The target is bacterial shikimate kinase.

Target sequence: MNIVLIGYRCSGKTSVGSGLAARVDRPFFDTDELVQRIAGKSVEGLVTEGGWELFRRMETLAIREAVAFDGGIIATGGGSVLDPDNVRRMKANGWVIWLKADPEVVKSRMAKDEESGKVRPSLTDRGSLEEIRSVVELRSRIYEAAADFSIDTRMKTVDEVADEIEAAMPELIRKKSSWQETP

Starting binder: MIRVEESENGVSIIAFWYRNRGKPWAALIINVAGKEIRLKFPFDGSEKSIEKVKSFVKKLIKGLSEEDQKLVEKLLKKILEKLVELMIKERALQ

This is the structural model for those sequences.
Amino acid sequence: MNIVLIGYRCSGKTSVGSGLAARVDRPFFDTDELVQRIAGKSVEGLVTEGGWELFRRMETLAIREAVAFDGGIIATGGGSVLDPDNVRRMKANGWVIWLKADPEVVKSRMAKDEESGKVRPSLTDRGSLEEIRSVVELRSRIYEAAADFSIDTRMKTVDEVADEIEAAMPELIRKKSSWQETP
Amino acid sequence: MIRVEESENGVSIIAFWYRNRGKPWAALIINVAGKEIRLKFPFDGSEKSIEKVKSFVKKLIKGLSEEDQKLVEKLLKKILEKLVELMIKERALQ
């Protein structure tokens, strides 16, 4: 089975994922990198060409490829859980871990994303902040529902988060895949 | 990670190419005659690594019918060619 990391991009999925991979001798995969390989262009290029709809379609393909492997550690994009089919595929051959970021950092990051011109203009800062708050709360419910295990990353090093994951790891997950290694 | 698949007449091979601790690896899932064979090995796409894989798979399938052996070898050739092609393409993008 795989270990699958979900959560916002400020939650440390790549750092925790690559650090854990080294500890448990498993390969590390990032679905955004798979998207870029499959599409032959950057994530930014995809969004420029066909918007977030095109990116989400490519992301679904990347997740399907990643979860077909057995015994990896997979970092996923923050929005990957919005498609229930992605969550189903992650859970079918994986232990799904929600890396919980500091809620204030998440809200600040989302506010920055809106300033880049990808959302409707707000008439007031207060109105924009309430829309951001609602989105953060909705996504948190989605992450919670998708996850088999969650860990608060606030005030923790990468090593401390990895320690907690290893301590909580089910026996079924501790068993590496039964790949036969050739010389 | 690169993933490719080939199938024909109930025989299939899924291949992965990936890095583990900076070193290149491949993994194969071979389904033939109701059996599943799962292999992983160092693989850099060189002629030497290709011949090692072909030789090892040939040993593993000797107990199968000649038809199944030929089909596995045919699909393995296709899979390894696809992997090498995609590995070259991936390096050109780095």
């Amino acid at each position: 089975m795989n270990i699958v990391l979900i959560g916002y991009r400020c939650s440390g999925k790549t750092s925790v994922g690559s650090g854990l991979a080294a500890r448990v001798d498993r390969p590390f995969f990032d679905t955004d990198e798979l998207v870029q390989r499959i599409a032959g262009k950057s994530v930014e290029g995809l969004v420029t060409e066909g918007g977030w709809e095109l990116f989400r379609r490519m992301e679904t393909l990347a997740i399907r490829e990643a979860v077909a492997f057995d015994g990896g550690i997979i970092a996923t994009g923050g929005g990957s859980v919005l498609d229930p089919d992605n969550v189903r595929r992650m859970k079918a051959n994986g232990w799904v871990i929600w890396l919980k970021a500091d809620p204030e950092v998440v809200k600040s990051r989302m506010a920055k994303d809106e300033e880049s011109g990808k959302v409707r203009p707000s008439l007031t800062d207060r109105g924009s902040l309430e829309e951001i708050r609602s989105v953060v709360e909705l996504r948190s419910r989605i992450y919670e529902a998708a996850a088999d295990f969650s860990i608060d990353t606030r005030m923790k090093t990468v090593d401390e988060v990895a320690d907690e994951i290893e301590a909580a790891m089910p026996e079924l997950i501790r068993k590496k895949s039964s790949w036969q290694e050739t010389p | 990670m690169i993933r490719v698949e080939e199938s024909e007449n109930g025989v299939s091979i899924i291949a992965f190419w990936y890095r583990n601790r900076g070193k290149p690896w491949a993994a194969l899932i071979i389904n033939v005659a109701g059996k599943e064979i799962r292999l992983k090995f160092p693989f850099d796409g060189s002629e030497k690594s290709i011949e090692k894989v072909k030789s090892f798979v040939k040993k593993l399938i000797k107990g199968l019918s000649e038809e199944d052996q030929k089909l596995v070898e045919k699909l393995l050739k296709k899979i390894l060619e696809k992997l090498v092609e995609l590995m070259i393409k991936e390096r050109a993008l780095q």

All structures and outcomes described here are computed predictions, not laboratory measurements.

## Variant 1: N20H/W25K

Binder N20 hydrogen-bonds to target D25 and touches P27, while binder W25 rests on target E181. The predicted effect of N20H/W25K on binding is essentially nil. H20 keeps the hydrogen bond and spreads across target D25, R26 and P27, but K25 finds no stable partner. The two changes may cancel.

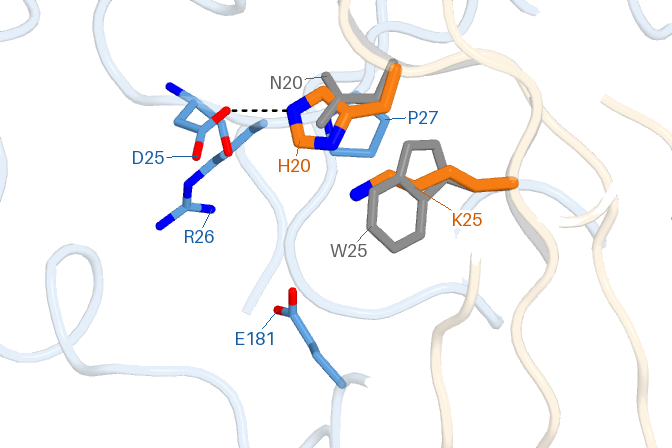
N20H/W25K near target D25, R26, P27 and E181, with old side chains gray, new ones orange and target residues blue. Here and below, any dashes link polar atoms that lie close in one sampled model; the discussion ignores those that don't recur across predictions.

## Variant 2: R38K/F41Q/L60A

Binder R38, on strand 4, lies against target W179 and pairs backbones with Q180. Binder F41 and L60 graze target T182 and Q180, respectively. R38K/F41Q/L60A appears to improve predicted binding and becomes the parent sequence. K38 keeps the old contacts, adding a salt bridge to target D70 and a hydrogen bond to S178. The shorter lysine may place its charge better, although the three mutations are not tested separately.

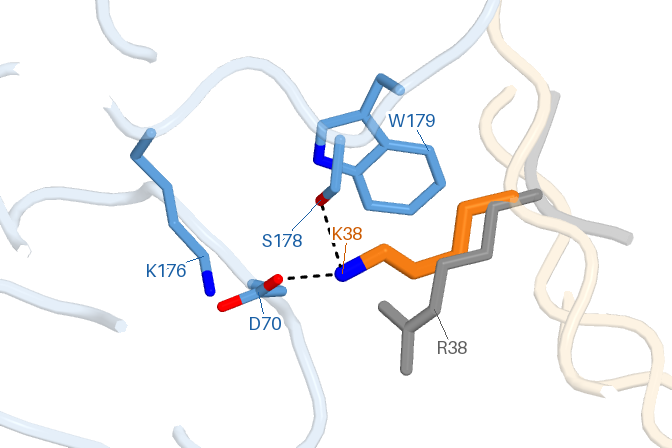
R38K beside target D70, S178 and W179.

## Variant 3: I2F/K40R

Binder I2 brushes target R37. Binder K40 contacts target W179, pairs backbones with Q180 and forms a salt bridge with E181. I2F/K40R probably leaves the binder holding less tightly. F2 now lies against target R37 and R40 retains lysine's interactions, so the contacts do not explain the loss.

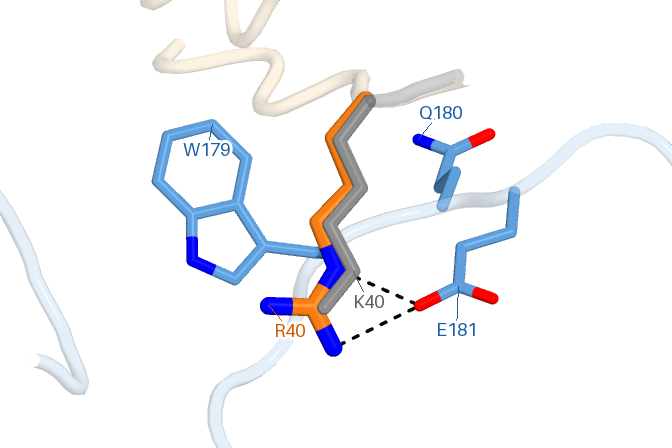
K40R beside target W179, Q180 and E181.

## Variant 4: I37H/K40R

The same K40 mutation accompanies one at binder I37, which lightly touches target Q180. Carrying I37H/K40R, the binder is expected to attach about as firmly as the parent sequence. H37 makes no lasting contact, and R40 again preserves the salt bridge. Arginine seems tolerated, casting suspicion on I2F in variant 3.

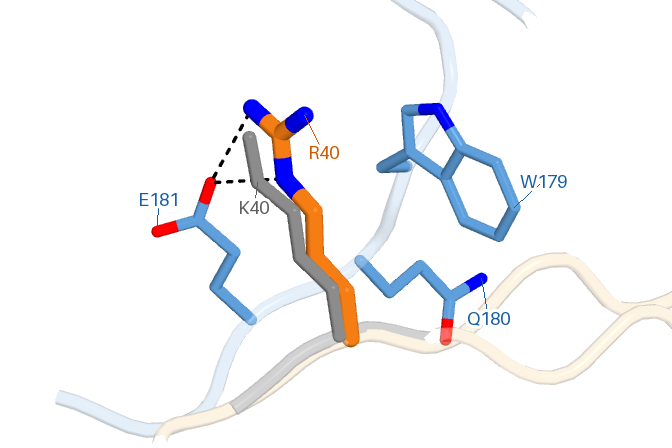
K40R near target W179, Q180 and E181.

## Variant 5: K38Q/Q41M

Binder K38 links to target D70 and S178, while binder Q41 skims T182. In the model, K38Q/Q41M renders the binder less sticky. M41 settles against target T182, but Q38 loses both side-chain links, and binder K40 loses its salt bridge. Neutral glutamine cannot form an ion pair with D70, a plausible cause.

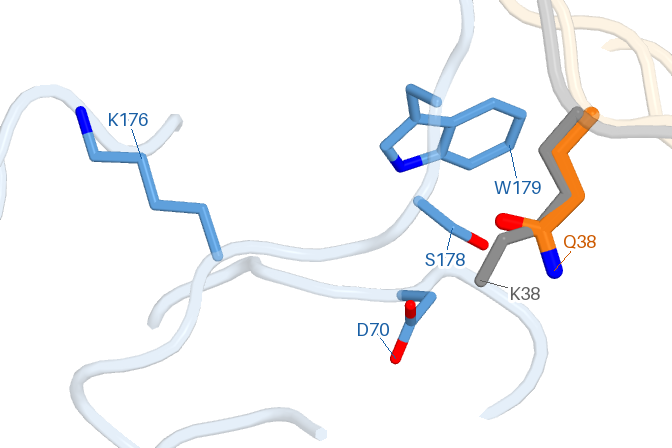
K38Q beside target D70, S178 and W179.

## Variant 6: R21E/L39F

Binder R21, in a loop, hydrogen-bonds to the backbone of target A22 and lies near D25. Binder L39 touches target Q180. When R21E/L39F enters the parent sequence, predicted binding weakens. F39 additionally reaches target T182, but E21 scarcely touches A22, and binder K40 loses its salt bridge. Glutamate cannot donate arginine's hydrogen bond and may be repelled by target D25.

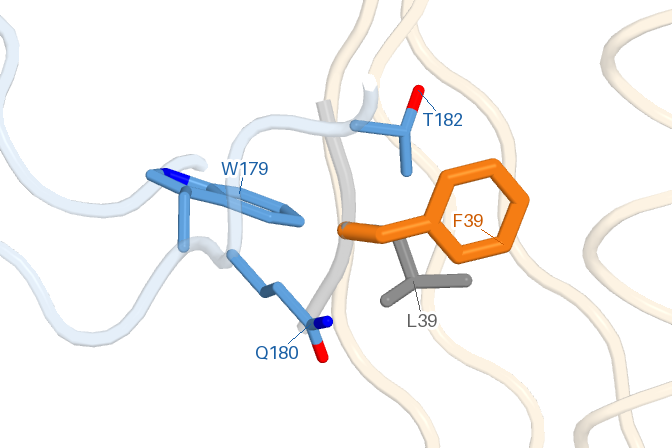
L39F beside target W179, Q180 and T182.

## Variant 7: Y18V/K38L

Binder Y18, on strand 2, covers target P27, F29 and F69, while binder K38 pairs with D70. The prediction for Y18V/K38L is a large loss of binding. No reliable pose emerges. Valine is probably too small to cover that hydrophobic patch, and leucine offers D70 no charge.

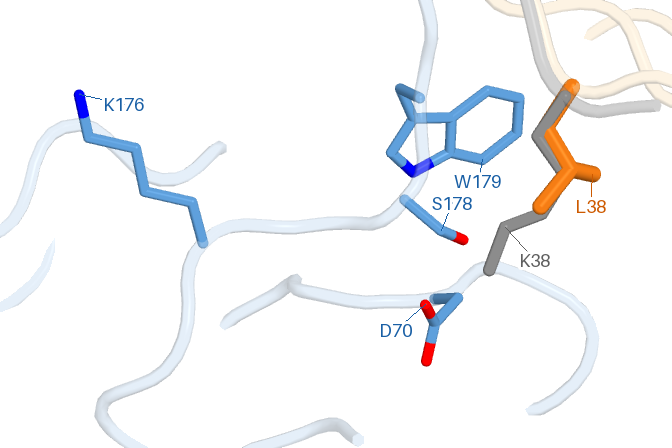
K38L beside target D70, S178 and W179.

## Variant 8: L28F/E90D

Binder L28 grazes target W179, and binder E90, on helix 2, grazes target R37. L28F/E90D appears to have little effect on predicted binding. F28 remains marginal, while D90 forms a salt bridge with target R37. An ion pair at the edge of an interface may barely repay the cost of shedding water.

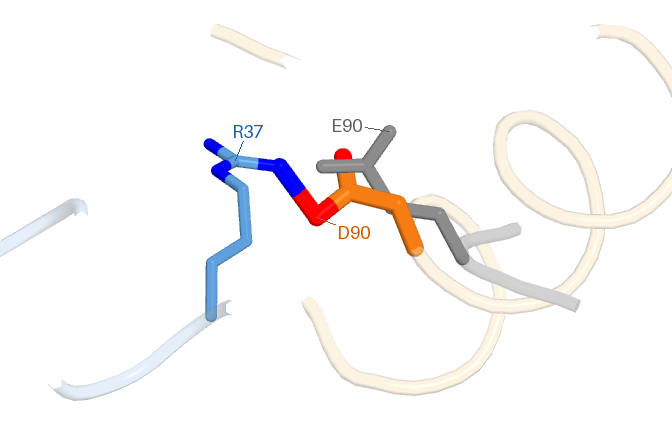
E90D beside target R37.

## Variant 9: M1A/K38H

Binder M1 nestles among target F29, L34, E65 and A66, and its backbone hydrogen-bonds to R37. Binder K38 supplies the charge for target D70. M1A/K38H probably leaves the binder attached far less tightly. The model cannot place it with confidence. Alanine would vacate most of methionine's space, and histidine is short and mostly uncharged, so either could contribute.

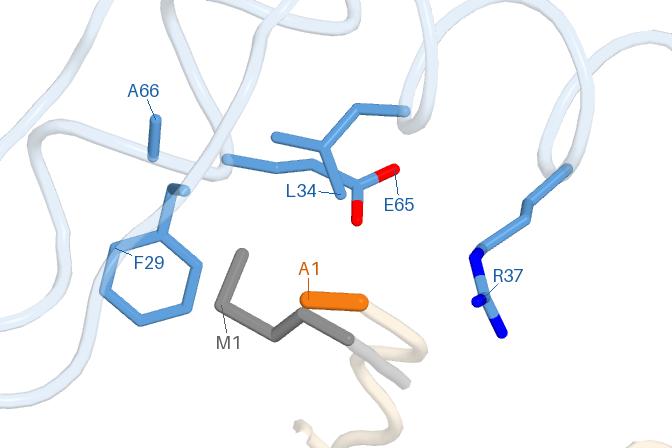
M1A among target F29, L34, R37, E65 and A66.

## Variant 10: F16Y/K38N

Binder F16, on strand 2, lies against target A68 and F69, near the link from binder K38 to D70. Carrying F16Y/K38N, the binder is predicted to attach much less firmly. Its position becomes uncertain. Asparagine removes the charge, and tyrosine may push a hydroxyl into a nonpolar contact.

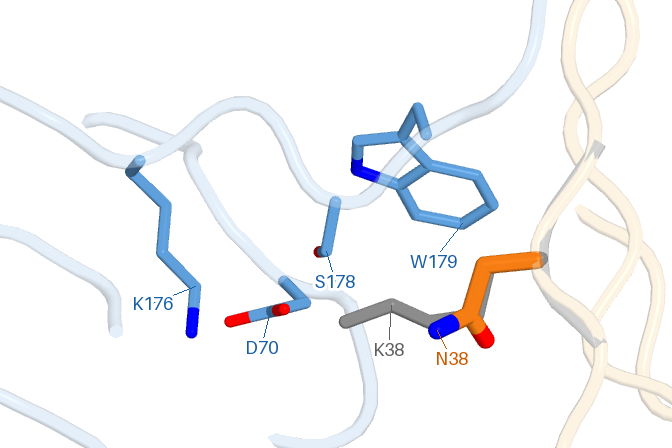
K38N overlaid on the parent's pose, near target D70, S178 and W179.

## Variant 11: Y18F/K38Q

This pair removes the hydroxyl from binder Y18, over target P27, F29 and F69, and the charge from binder K38, beside D70. Y18F/K38Q renders the modelled binder far less sticky. F18 covers the same patch and Q38 still hydrogen-bonds to target S178, but the D70 salt bridge disappears, as does the bond from binder M1 to target R37. The missing charge fits variant 5, though the contacts do not fully explain this steeper fall.

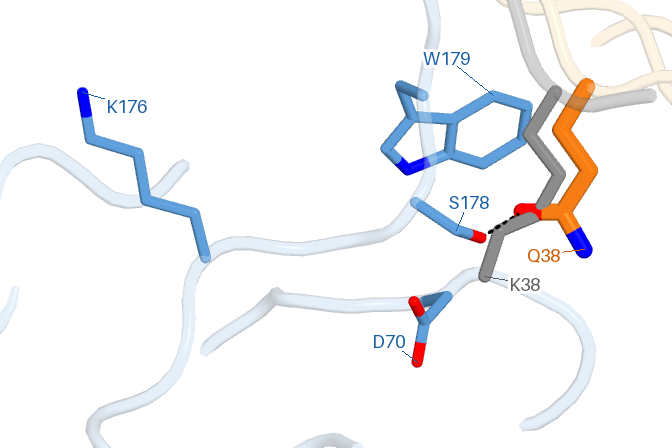
K38Q near target D70, S178 and W179.

## Variant 12: I14N/L28K

Binder I14, on strand 2, has no persistent target contact, and binder L28, on strand 3, only brushes W179. When I14N/L28K is introduced, predicted binding improves, making this the parent sequence. Neither new side chain gains a contact. Elsewhere, binder I2 settles against target R37, while binder K40 loses its salt bridge. The benefit has no clear source and may be indirect.

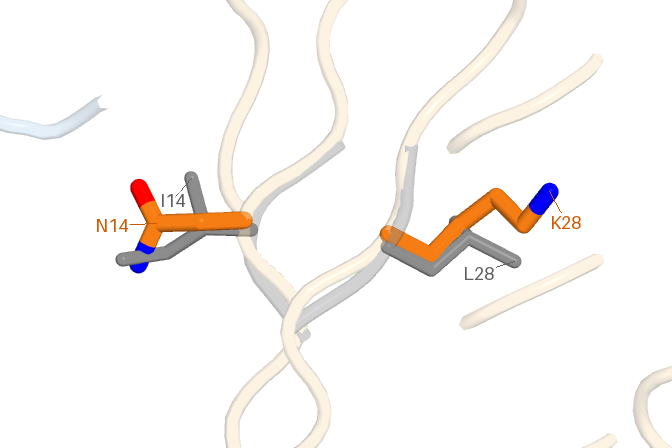
I14N/L28K, with no target residue close enough to draw.

## Variant 13: R3K/K40F

Binder R3, on strand 1, contacts target E65 and A68, and binder K40 lies along W179 and E181. The computed result for R3K/K40F is a large loss. No dependable pose is found. A rigid, uncharged ring may fit poorly beside acidic E181, although shortening R3 could also matter.

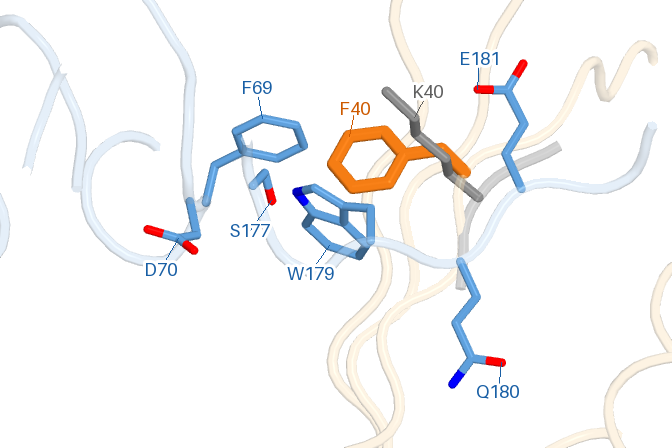
K40F overlaid on the parent's pose, near target D70, W179, Q180 and E181.

## Variant 14: I2F/K28I/I29A

Binder I2 rests on target R37, while binder K28 skims W179 and binder I29 presses against it. I2F/K28I/I29A appears to impair predicted binding. F2 loses the R37 contact, and binder M1 loses its hydrogen bond there. I28 stays marginal, and A29 still touches target W179, presumably over less area. I2F is again suspect, but shares the result with two other mutations.

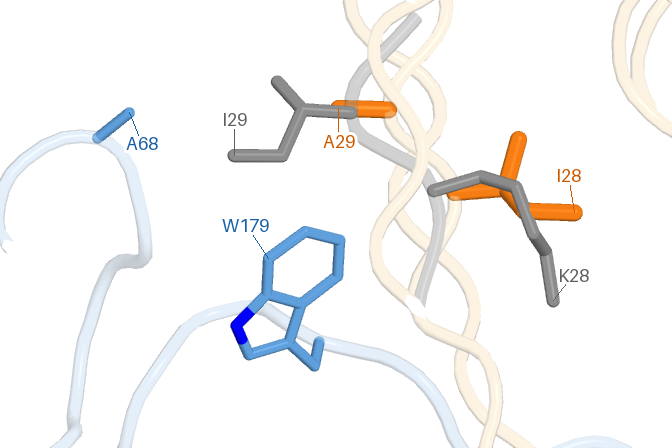
I29A and K28I near target A68 and W179.

## Variant 15: R21E/I37L/L39Y

Binder R21 hydrogen-bonds to target A22, binder L39 contacts Q180, and binder I37 just reaches it. R21E/I37L/L39Y probably leaves the binder holding far less tightly. No trustworthy complex forms in the model. As in variant 6, an acid at binder position 21 accompanies an aromatic ring at 39, so repulsion and crowding both remain possible.

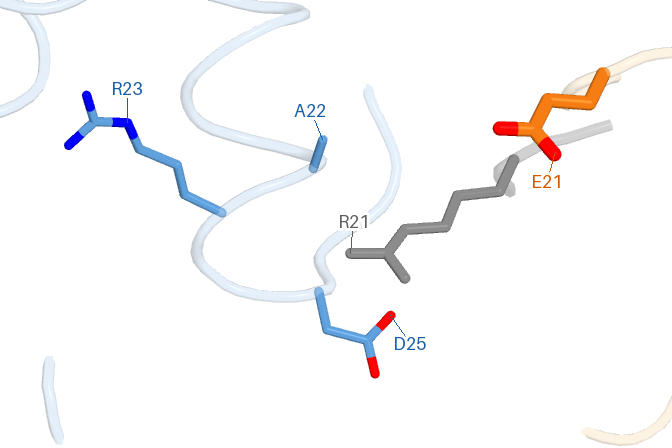
R21E overlaid on the parent's pose, near target A22, R23 and D25.

## Variant 16: I2Q/K40Y

Binder I2 contacts target R37, and binder K40 runs alongside W179 and E181. Carrying I2Q/K40Y, the binder is expected to attach far less firmly. The model settles on no convincing pose. Together with variants 4 and 13, this suggests that position 40 suits a flexible, positive side chain better than an aromatic one, though I2Q may contribute.

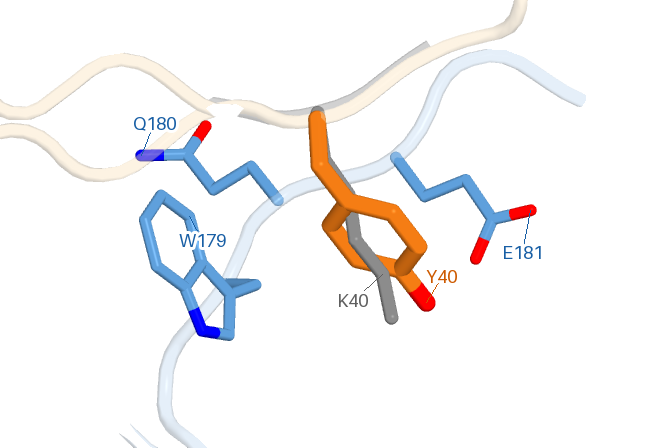
K40Y overlaid on the parent's pose, near target W179, Q180 and E181.

## Variant 17: N20H/A27G

Binder N20 hydrogen-bonds to target D25 and touches P27, while binder A27 sits against W179. N20H/A27G renders the binder stickier in the prediction and is kept. H20 bonds to both the side chain and backbone of target D25 and covers R26 and P27, while G27 mostly withdraws from W179. Binder R3 and R21 gain salt bridges to target E65 and E181, respectively, though R21 loses its bond to A22. Histidine's broader contact may help, but N20H brought no net gain alongside W25K, so its role remains unproven.

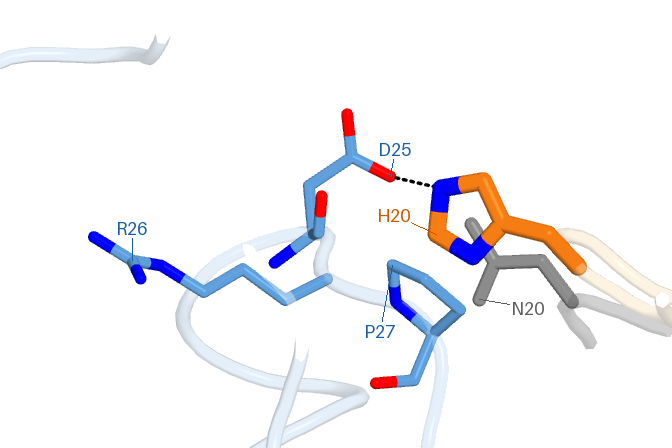
N20H beside target D25, R26 and P27.

## What the predictions favor

Variant 17 is the best design overall, carrying I14N/N20H/A27G/L28K/R38K/F41Q/L60A. Its predicted binding is far better than that of the starting binder, and its interface is modelled with confidence.

Final binder: MIRVEESENGVSINAFWYRHRGKPWAGKIINVAGKEIKLKQPFDGSEKSIEKVKSFVKKAIKGLSEEDQKLVEKLLKKILEKLVELMIKERALQ

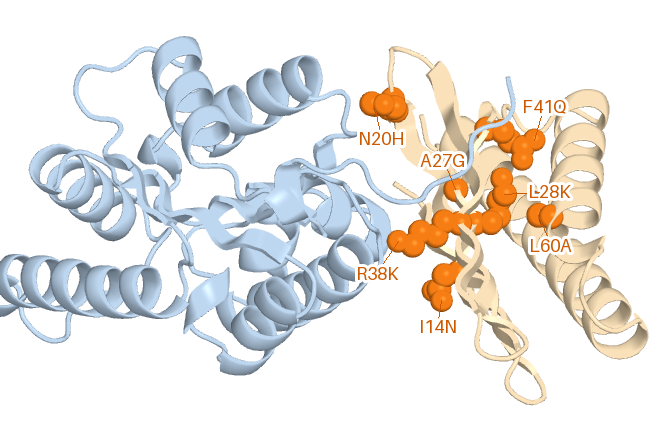
The final complex, with the target pale blue, the binder pale orange and side chains that differ from the start as orange spheres.

The predictions favor a binder that pairs its strand 4 backbone with target Q180 and T182, while I29, K38 and K40 gather around target W179. Hydrophobic bulk appears useful nearby: binder M1 against target F29 and L34, F16 against A68 and F69, and Y18 across P27, F29 and F69.

The surrounding acidic residues appear to want positive partners: binder K38 for target D70, R3 for E65, R21 for D25 and E181, and lysine or arginine at position 40 beside E181. Histidine at binder position 20 suits the target's D25 to P27 loop.

The predictions discourage removing the charge at binder position 38, placing an acid at 21, introducing aromatic rings at 2, 39 or 40, and shrinking M1, Y18 or I29. Each of these changes came with other mutations, so the warnings that recur, above all at position 38, deserve the most weight.